Interviewer: We start with two sequences. The target is a DUF2642 domain-containing protein from Bacillales, perhaps only one domain of it: MYTNPSQHQGQQGQPIHHGQHVPYGHQQGHHVIYQADGSWQPLLKQQRDHIWGTLHPHIGHTIRVTNIDGHTHEGVLAHVDGQHAYLHVNPHGHYYPGHPQQGQHRALFSQAASNQILTLVLYELLVITLLYL
The starting binder, a 92-residue minibinder, is: SPDEVSDAEVERMTFDQYSRRYPGALMRVHARLQAGDPVGALDILRENIRLAQRMRRKSDDPALIDPHLRYLKLFFVSTARENGLPDDLPPD

Computed backbone of the complex, before any changes:
Amino acid sequence: MYTNPSQHQGQQGQPIHHGQHVPYGHQQGHHVIYQADGSWQPLLKQQRDHIWGTLHPHIGHTIRVTNIDGHTHEGVLAHVDGQHAYLHVNPHGHYYPGHPQQGQHRALFSQAASNQILTLVLYELLVITLLYL
Amino acid sequence: SPDEVSDAEVERMTFDQYSRRYPGALMRVHARLQAGDPVGALDILRENIRLAQRMRRKSDDPALIDPHLRYLKLFFVSTARENGLPDDLPPD
């Protein structure tokens, strides 16, 4: 059930002339100062939902992501929601479940700084690669 | 504590509510680790593993929870081993 008329009633070409001499700061209502192309909303929602559905089953898996700025990150996917992916990064690159590499190197950096959650903007992700099962 | 959730709260918790609270738990774990308290970090992880198990048991679609449980168990075991602490997971 919807009462919203939802279409644009042809506001161009039908000018309503009104003298505007109201002092600055009066409540004249709201107006749009930027509007993206109308086709973006359904595309962005679809891509967001698609990326979420792709990532969610891989929480706990090791992935590599590349974003719109060309930055590449690797780590264990800790979580994904409607806005962000959360990547558990080890900056020394060997924090795999079931594949411990150099215990001394990893233990040192894991205790100091290597357990970081990197927050990534979901709709900026261009390439997602599953690195390990 | 925010990681101890009553049975009544779990019974009413939706997946969306669980999903929204989940990043806060991860941040609290990392804060304990950065403060040099891996025992406290493991306690938070243990409580959140138990919460995930309770959510999984009530869920009509456990596939929504299984990935979270997988990550939490990985984080628990890895953290325990790197700090020389017991790595026994909570029983299912």
Where do the two meet?

Designer: Helices 2 and 4 of the binder lie against one face of the target. That face includes Trp52 and His56 on a helix, the loop residues Pro57, His58, Ile59 and Asn115, and strand residues such as Gly60, His61, Val76, Ala78, His79, Tyr86, His88 and Ile117. It is rich in histidine, with nonpolar patches between. Everything we discuss, structures and binding outcomes alike, is computed, not measured in a laboratory.

Interviewer: The starting design is our first reference. If we introduce His30Phe, on helix 2 of the binder, should we expect improvement?

Designer: Yes, improvement is expected, so this candidate becomes the reference. Binder His30 hydrogen-bonds to the backbone of target Asn115 and touches Asn115, Gln116 and Ile117. Phe30 gives up that bond, keeps the three neighbours and adds target His88. Elsewhere, binder Glu82 gains contact with target Ser110. A plausible reason is that a nonpolar ring suits Ile117 and His88 better.

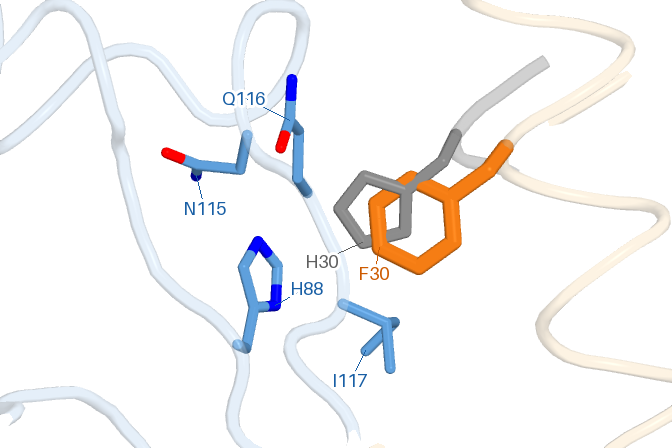
His30Phe in close-up, with the old side chain gray, the new one orange, and target residues His88, Asn115, Gln116 and Ile117 blue. The close-ups each come from a single predicted structure, whose polar contacts are dashed; the description keeps to bonds found in a majority of the models.

Interviewer: Now Phe15Trp, also on helix 2. Is it expected to increase affinity for the target?

Designer: No; a large decrease is expected, and the reference stays. Binder Phe15 rests against target Trp52 and His56. Trp15 still meets Trp52 but loses His56. The larger side chain may simply be too bulky for this spot.

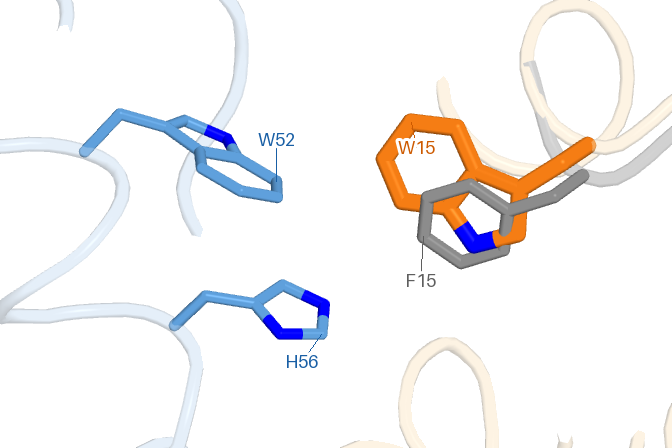
Phe15Trp beside target residues Trp52 and His56.

Interviewer: Moving to helix 4, how does Arg70Gln alter the way the binder recognises the target?

Designer: Recognition is predicted to worsen greatly, so the substitution is dropped. Arg70's side chain hydrogen-bonds to the backbone of target Pro57 and Ile59 and to His61. Gln70 makes none of these bonds and only grazes His61. Binder Tyr22 also loses its hydrogen bond to the Ala78 backbone, while His68 and Tyr71 pick up contacts with target His79 and Phe109. Glutamine is shorter and uncharged, which probably explains why it cannot replace arginine here.

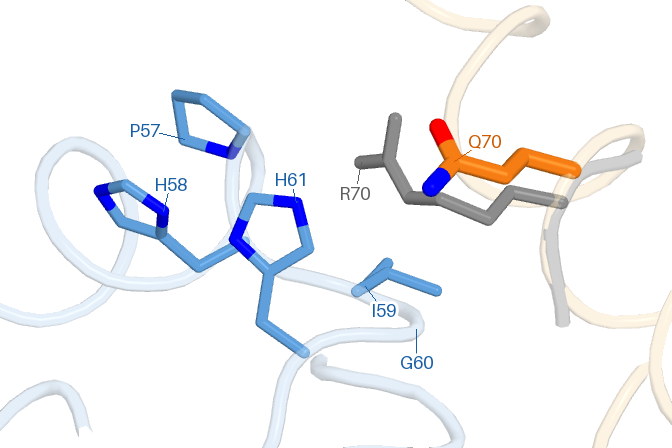
Arg70Gln with target residues Pro57, His58, Ile59, Gly60 and His61.

Interviewer: Up, down or flat: how does Tyr22Lys, on helix 2, affect binding?

Designer: Down, and steeply, by prediction; the reference is unchanged. Tyr22 hydrogen-bonds to the backbone of target Ala78 and lies against His79. With Lys22, the model cannot place the binder reliably, so there are no new contacts to interpret. Lysine swaps an aromatic ring for a charged, flexible chain, a likely poor match for His79.

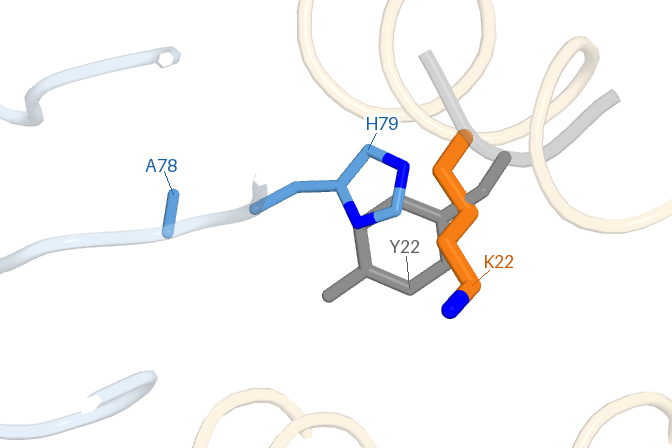
Tyr22Lys with target residues Ala78 and His79.

Interviewer: If we introduce Leu74Asn on helix 4, should the binder improve?

Designer: No meaningful change is expected, and the reference is kept. In the reference, Leu74 makes only slight contact with target Gly60 and Val76; Asn74 keeps a trace of Gly60 alone. With so little contact to begin with, the side chain's polarity probably matters little.

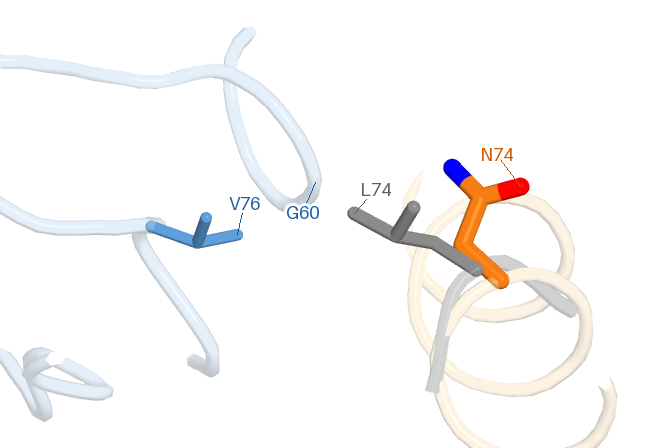
Leu74Asn with target residues Gly60 and Val76.

Interviewer: One turn further along helix 4 sits Phe75. Is Phe75His expected to raise affinity?

Designer: No; no change is expected, and phenylalanine stays in the reference. Phe75 touches target His88. His75 does too, and also reaches Phe109. Both side chains are aromatic, which may be why one substitutes for the other.

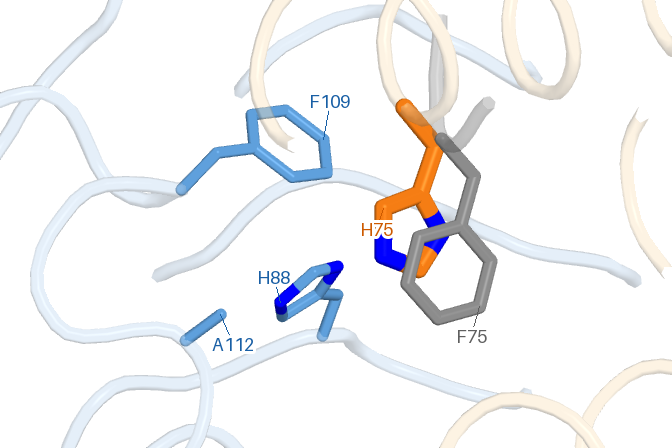
Phe75His with target residues His88, Phe109 and Ala112.

Interviewer: Back on helix 2, how does Leu33Ile alter recognition?

Designer: It is predicted to leave recognition unchanged, so the reference stands. Leu33 only brushes target Ala112 and Ala113, and Ile33 has no lasting contact with the target. Little is lost because little was there.

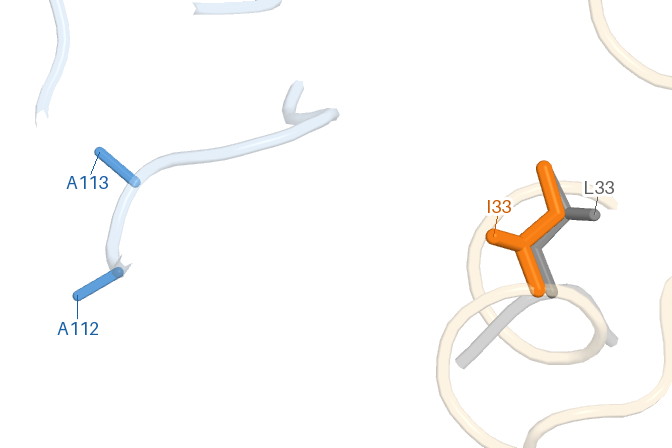
Leu33Ile with target residues Ala112 and Ala113.

Interviewer: Position 30 now holds phenylalanine. Up, down or flat for Phe30Tyr?

Designer: Sharply down, by prediction, so Phe30 remains. It contacts target His88, Asn115, Gln116 and Ile117; Tyr30 keeps only Asn115. Binder His68 loses its contact with Ile59 and its hydrogen bond to His79, and Glu82 lets go of Ser110. The added hydroxyl makes the ring more polar, which may suit this nonpolar contact poorly.

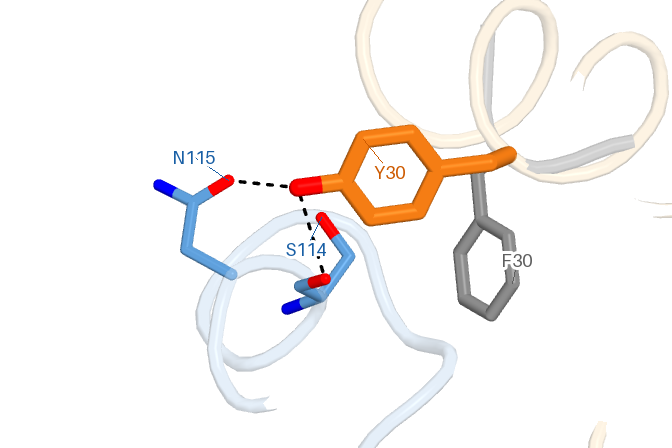
Phe30Tyr, the old binder laid onto the new pose, with target residues Ser114 and Asn115.

Interviewer: If we introduce Tyr71His on helix 4, should we expect a better binder?

Designer: No, expect a steep decline; the reference keeps Tyr71. That tyrosine touches target Ile59, Gly60, Val76, Ala78 and His88, and hydrogen-bonds to His88. His71 retains only Val76. The whole pose shifts: Tyr22 and Arg70 lose hydrogen bonds to Ala78 and His61, while Ser78 and Arg81 of the binder gain contacts with target His92 and Tyr95. The smaller ring probably cannot cover the same surface.

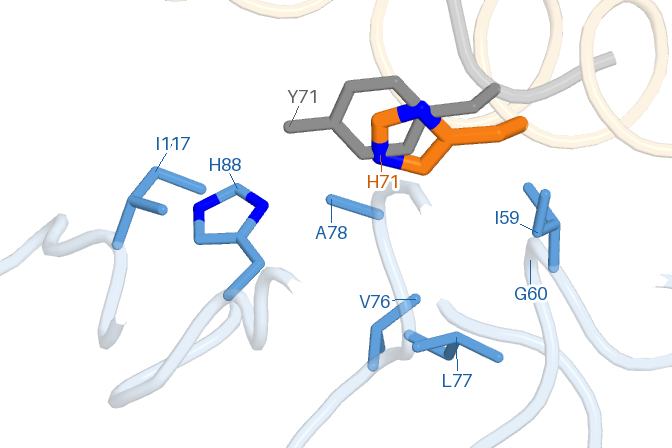
Tyr71His with target residues Ile59, Gly60, Val76, Leu77, Ala78, His88 and Ile117.

Interviewer: Is Pro67Tyr, on helix 4, expected to increase affinity?

Designer: No; a large decrease is expected, and proline stays. Both Pro67 and Tyr67 touch target His56, Pro57 and Ile59, so the local contacts look alike. The differences lie elsewhere: binder Phe15 loses Trp52 and His56, Ser19 loses its backbone hydrogen bond to His79, and Leu64 gains contact with His56. Perhaps the bulkier side chain displaces its neighbours.

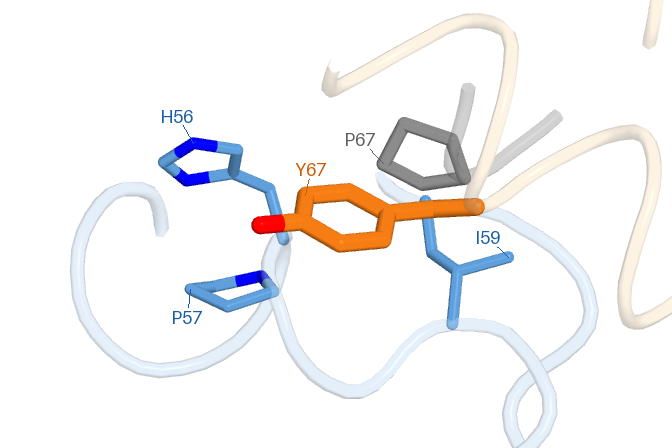
Pro67Tyr with target residues His56, Pro57 and Ile59.

Interviewer: How does Phe75Tyr change recognition, with the reference still carrying Phe75?

Designer: Recognition is predicted to worsen greatly, so the substitution is not kept. Yet Tyr75 still touches target His88, as Phe75 does, and binder His68 even gains contact with His56. The contacts do not explain this result.

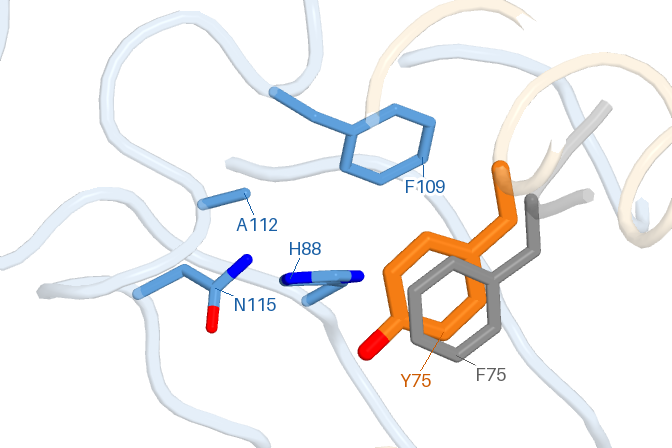
Phe75Tyr with target residues His88, Phe109, Ala112 and Asn115.

Interviewer: Returning to position 15 on helix 2: up, down or flat for Phe15Val?

Designer: Down, by prediction, though less severely than Phe15Trp; the reference holds. Phe15 meets target Trp52 and His56, whereas Val15 has no stable contact with the target. Ser19 and Leu64 lose backbone hydrogen bonds to His79 and His56, and Pro67 loses His56, while Leu26 gains Ala78. Valine is probably too small to fill the space.

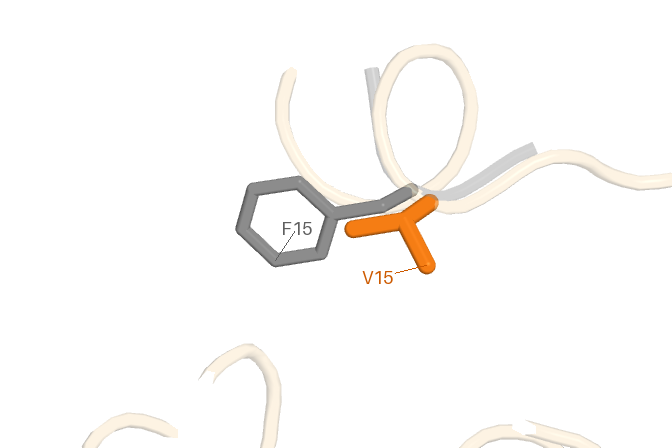
Phe15Val, the old binder laid onto the new pose, with no target residue close enough to be drawn.

Interviewer: If we introduce Tyr71Trp, should the binder improve?

Designer: No, a steep decline is expected, and Tyr71 stays. The model gives no trustworthy placement for this candidate, so the fate of tyrosine's broad contacts and its hydrogen bond to target His88 cannot be read. Tryptophan is bulkier and lacks the hydroxyl, and either difference might count against it.

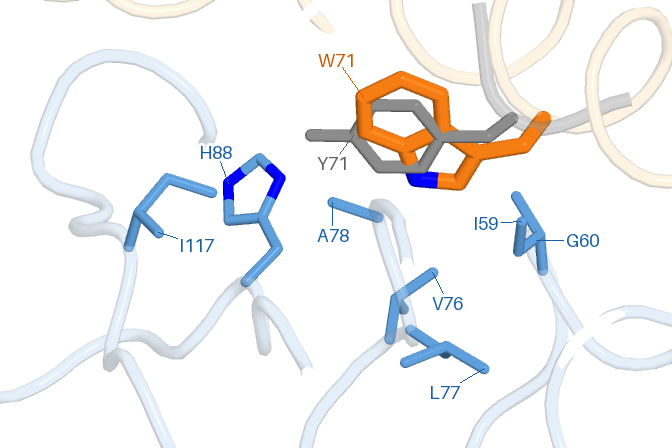
Tyr71Trp, laid onto the earlier design's pose, with target residues Ile59, Gly60, Val76, Leu77, Ala78, His88 and Ile117.

Interviewer: Is Pro67Ser expected to increase affinity?

Designer: No; a large decrease is expected, and the reference keeps Pro67. Ser67 gains a hydrogen bond to the backbone of target His56 and still touches Ile59, but no longer packs against Pro57. Nearby, Phe15 loses Trp52 and His56, and Leu64 trades its backbone hydrogen bond to His56 for packing. The new polar bond evidently does not make up for the rest in the prediction.

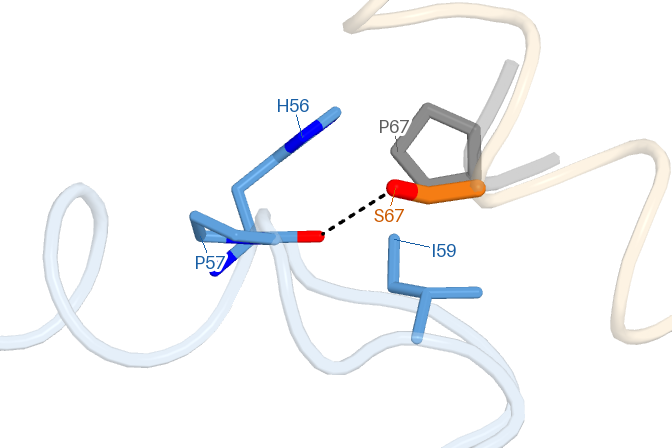
Pro67Ser with target residues His56, Pro57 and Ile59.

Interviewer: How does Pro23Phe, on helix 2, alter recognition?

Designer: Recognition is predicted to improve, and this candidate becomes the reference, now carrying both His30Phe and Pro23Phe. Pro23 and Phe23 both touch target His79 and Tyr86. The pose shifts, however: Leu26 gains Ala78 and His68 gains His56, while Ser19 and His68 lose hydrogen bonds to His79 and Glu82 loses Ser110. The larger aromatic side chain may cover His79 and Tyr86 better, but the shift leaves that uncertain.

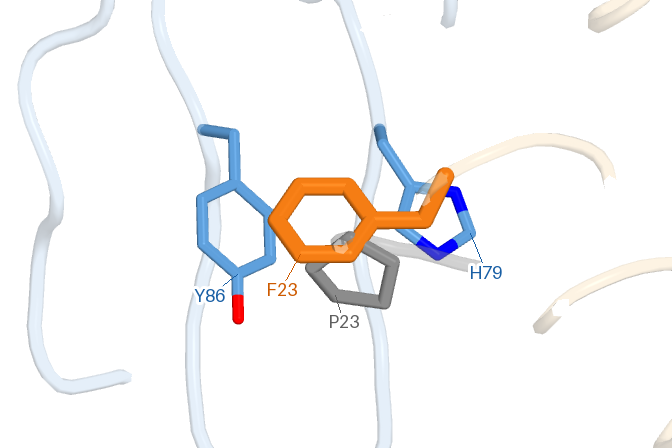
Pro23Phe with target residues His79 and Tyr86.

Interviewer: On that new reference, up, down or flat for Pro67Gly?

Designer: Flat, by prediction, so the reference is retained. Pro67 touches target His56, Pro57 and Ile59; Gly67 barely meets Ile59 and Gly60. Phe15 loses His56, Leu26 loses Ala78, and Leu64 exchanges its backbone hydrogen bond to His56 for packing, while Arg70 gains Gly60. The contacts do not explain why so many losses cost nothing.

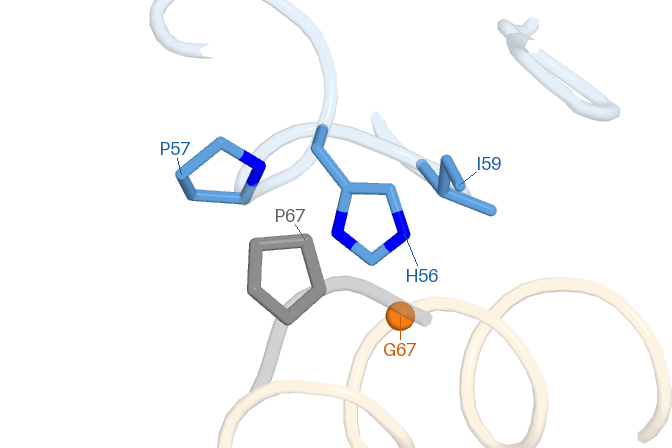
Pro67Gly with target residues His56, Pro57 and Ile59.

Interviewer: If we introduce Phe30Ala, should we expect improvement?

Designer: No, expect a decline; Phe30 stays. In this reference it touches target His88, Asn115 and Ile117. Ala30 has no firm contact with the target, and the pose shifts. Losing the ring's nonpolar surface is the likely cause.

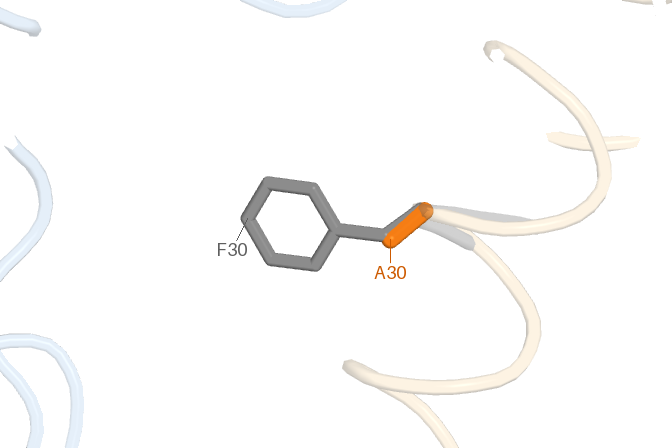
Phe30Ala, the old binder laid onto the new pose, with no target residue close enough to be drawn.

Interviewer: Is Asp16Glu, on helix 2, expected to increase affinity?

Designer: No; no change is expected, and Asp16 is kept. It barely meets target Tyr2, and Glu16 makes no stable contact at all. The charge is the same and the contact was marginal.

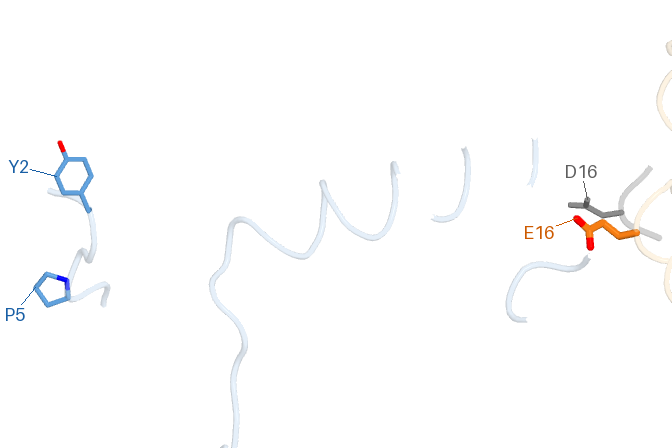
Asp16Glu with target residues Tyr2 and Pro5.

Interviewer: Which candidate finishes as the best?

Designer: The one carrying His30Phe/Pro23Phe, predicted to bind far better than the starting design. Its sequence is: SPDEVSDAEVERMTFDQYSRRYFGALMRVFARLQAGDPVGALDILRENIRLAQRMRRKSDDPALIDPHLRYLKLFFVSTARENGLPDDLPPD

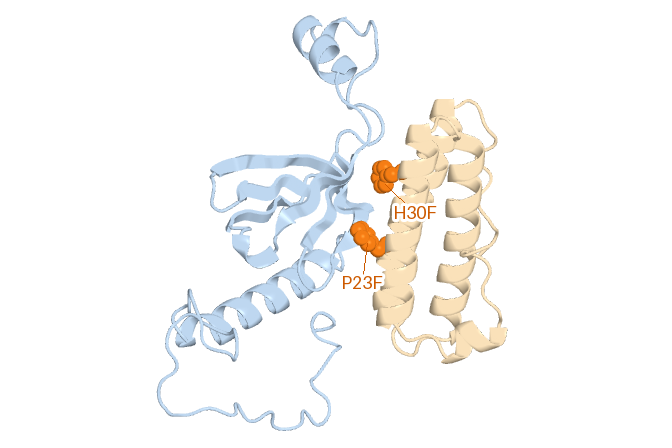
The whole final complex, with the target pale blue, the binder pale orange, and the side chains that differ from the start, Phe23 and Phe30, as orange spheres.

Interviewer: What, then, does this target want from a binder?

Designer: The predictions favor aromatic side chains along helix 2. Position 30 does best with phenylalanine, against target His88, Asn115 and Ile117; histidine, tyrosine and alanine all rank lower. Position 15 favors phenylalanine near His56, with tryptophan and valine both worse. Position 23 favors phenylalanine over proline beside His79 and Tyr86. Position 22 favors tyrosine over lysine.

On helix 4, Arg70 should keep its long, charged side chain for Pro57, Ile59 and His61; glutamine falls well short. Tyr71 is best left alone, since both a smaller and a larger aromatic ring are predicted to cost a great deal. Position 75 accepts phenylalanine or histidine but not tyrosine, for reasons the contacts do not show. At position 67, avoid tyrosine and serine; glycine looks tolerable, though it was tried only alongside Phe23, so the comparison is not clean.

Positions 16, 33 and 74 barely meet the target, and the single substitution tried at each is predicted to change little. They look like poor places to seek affinity, though one substitution apiece is thin evidence.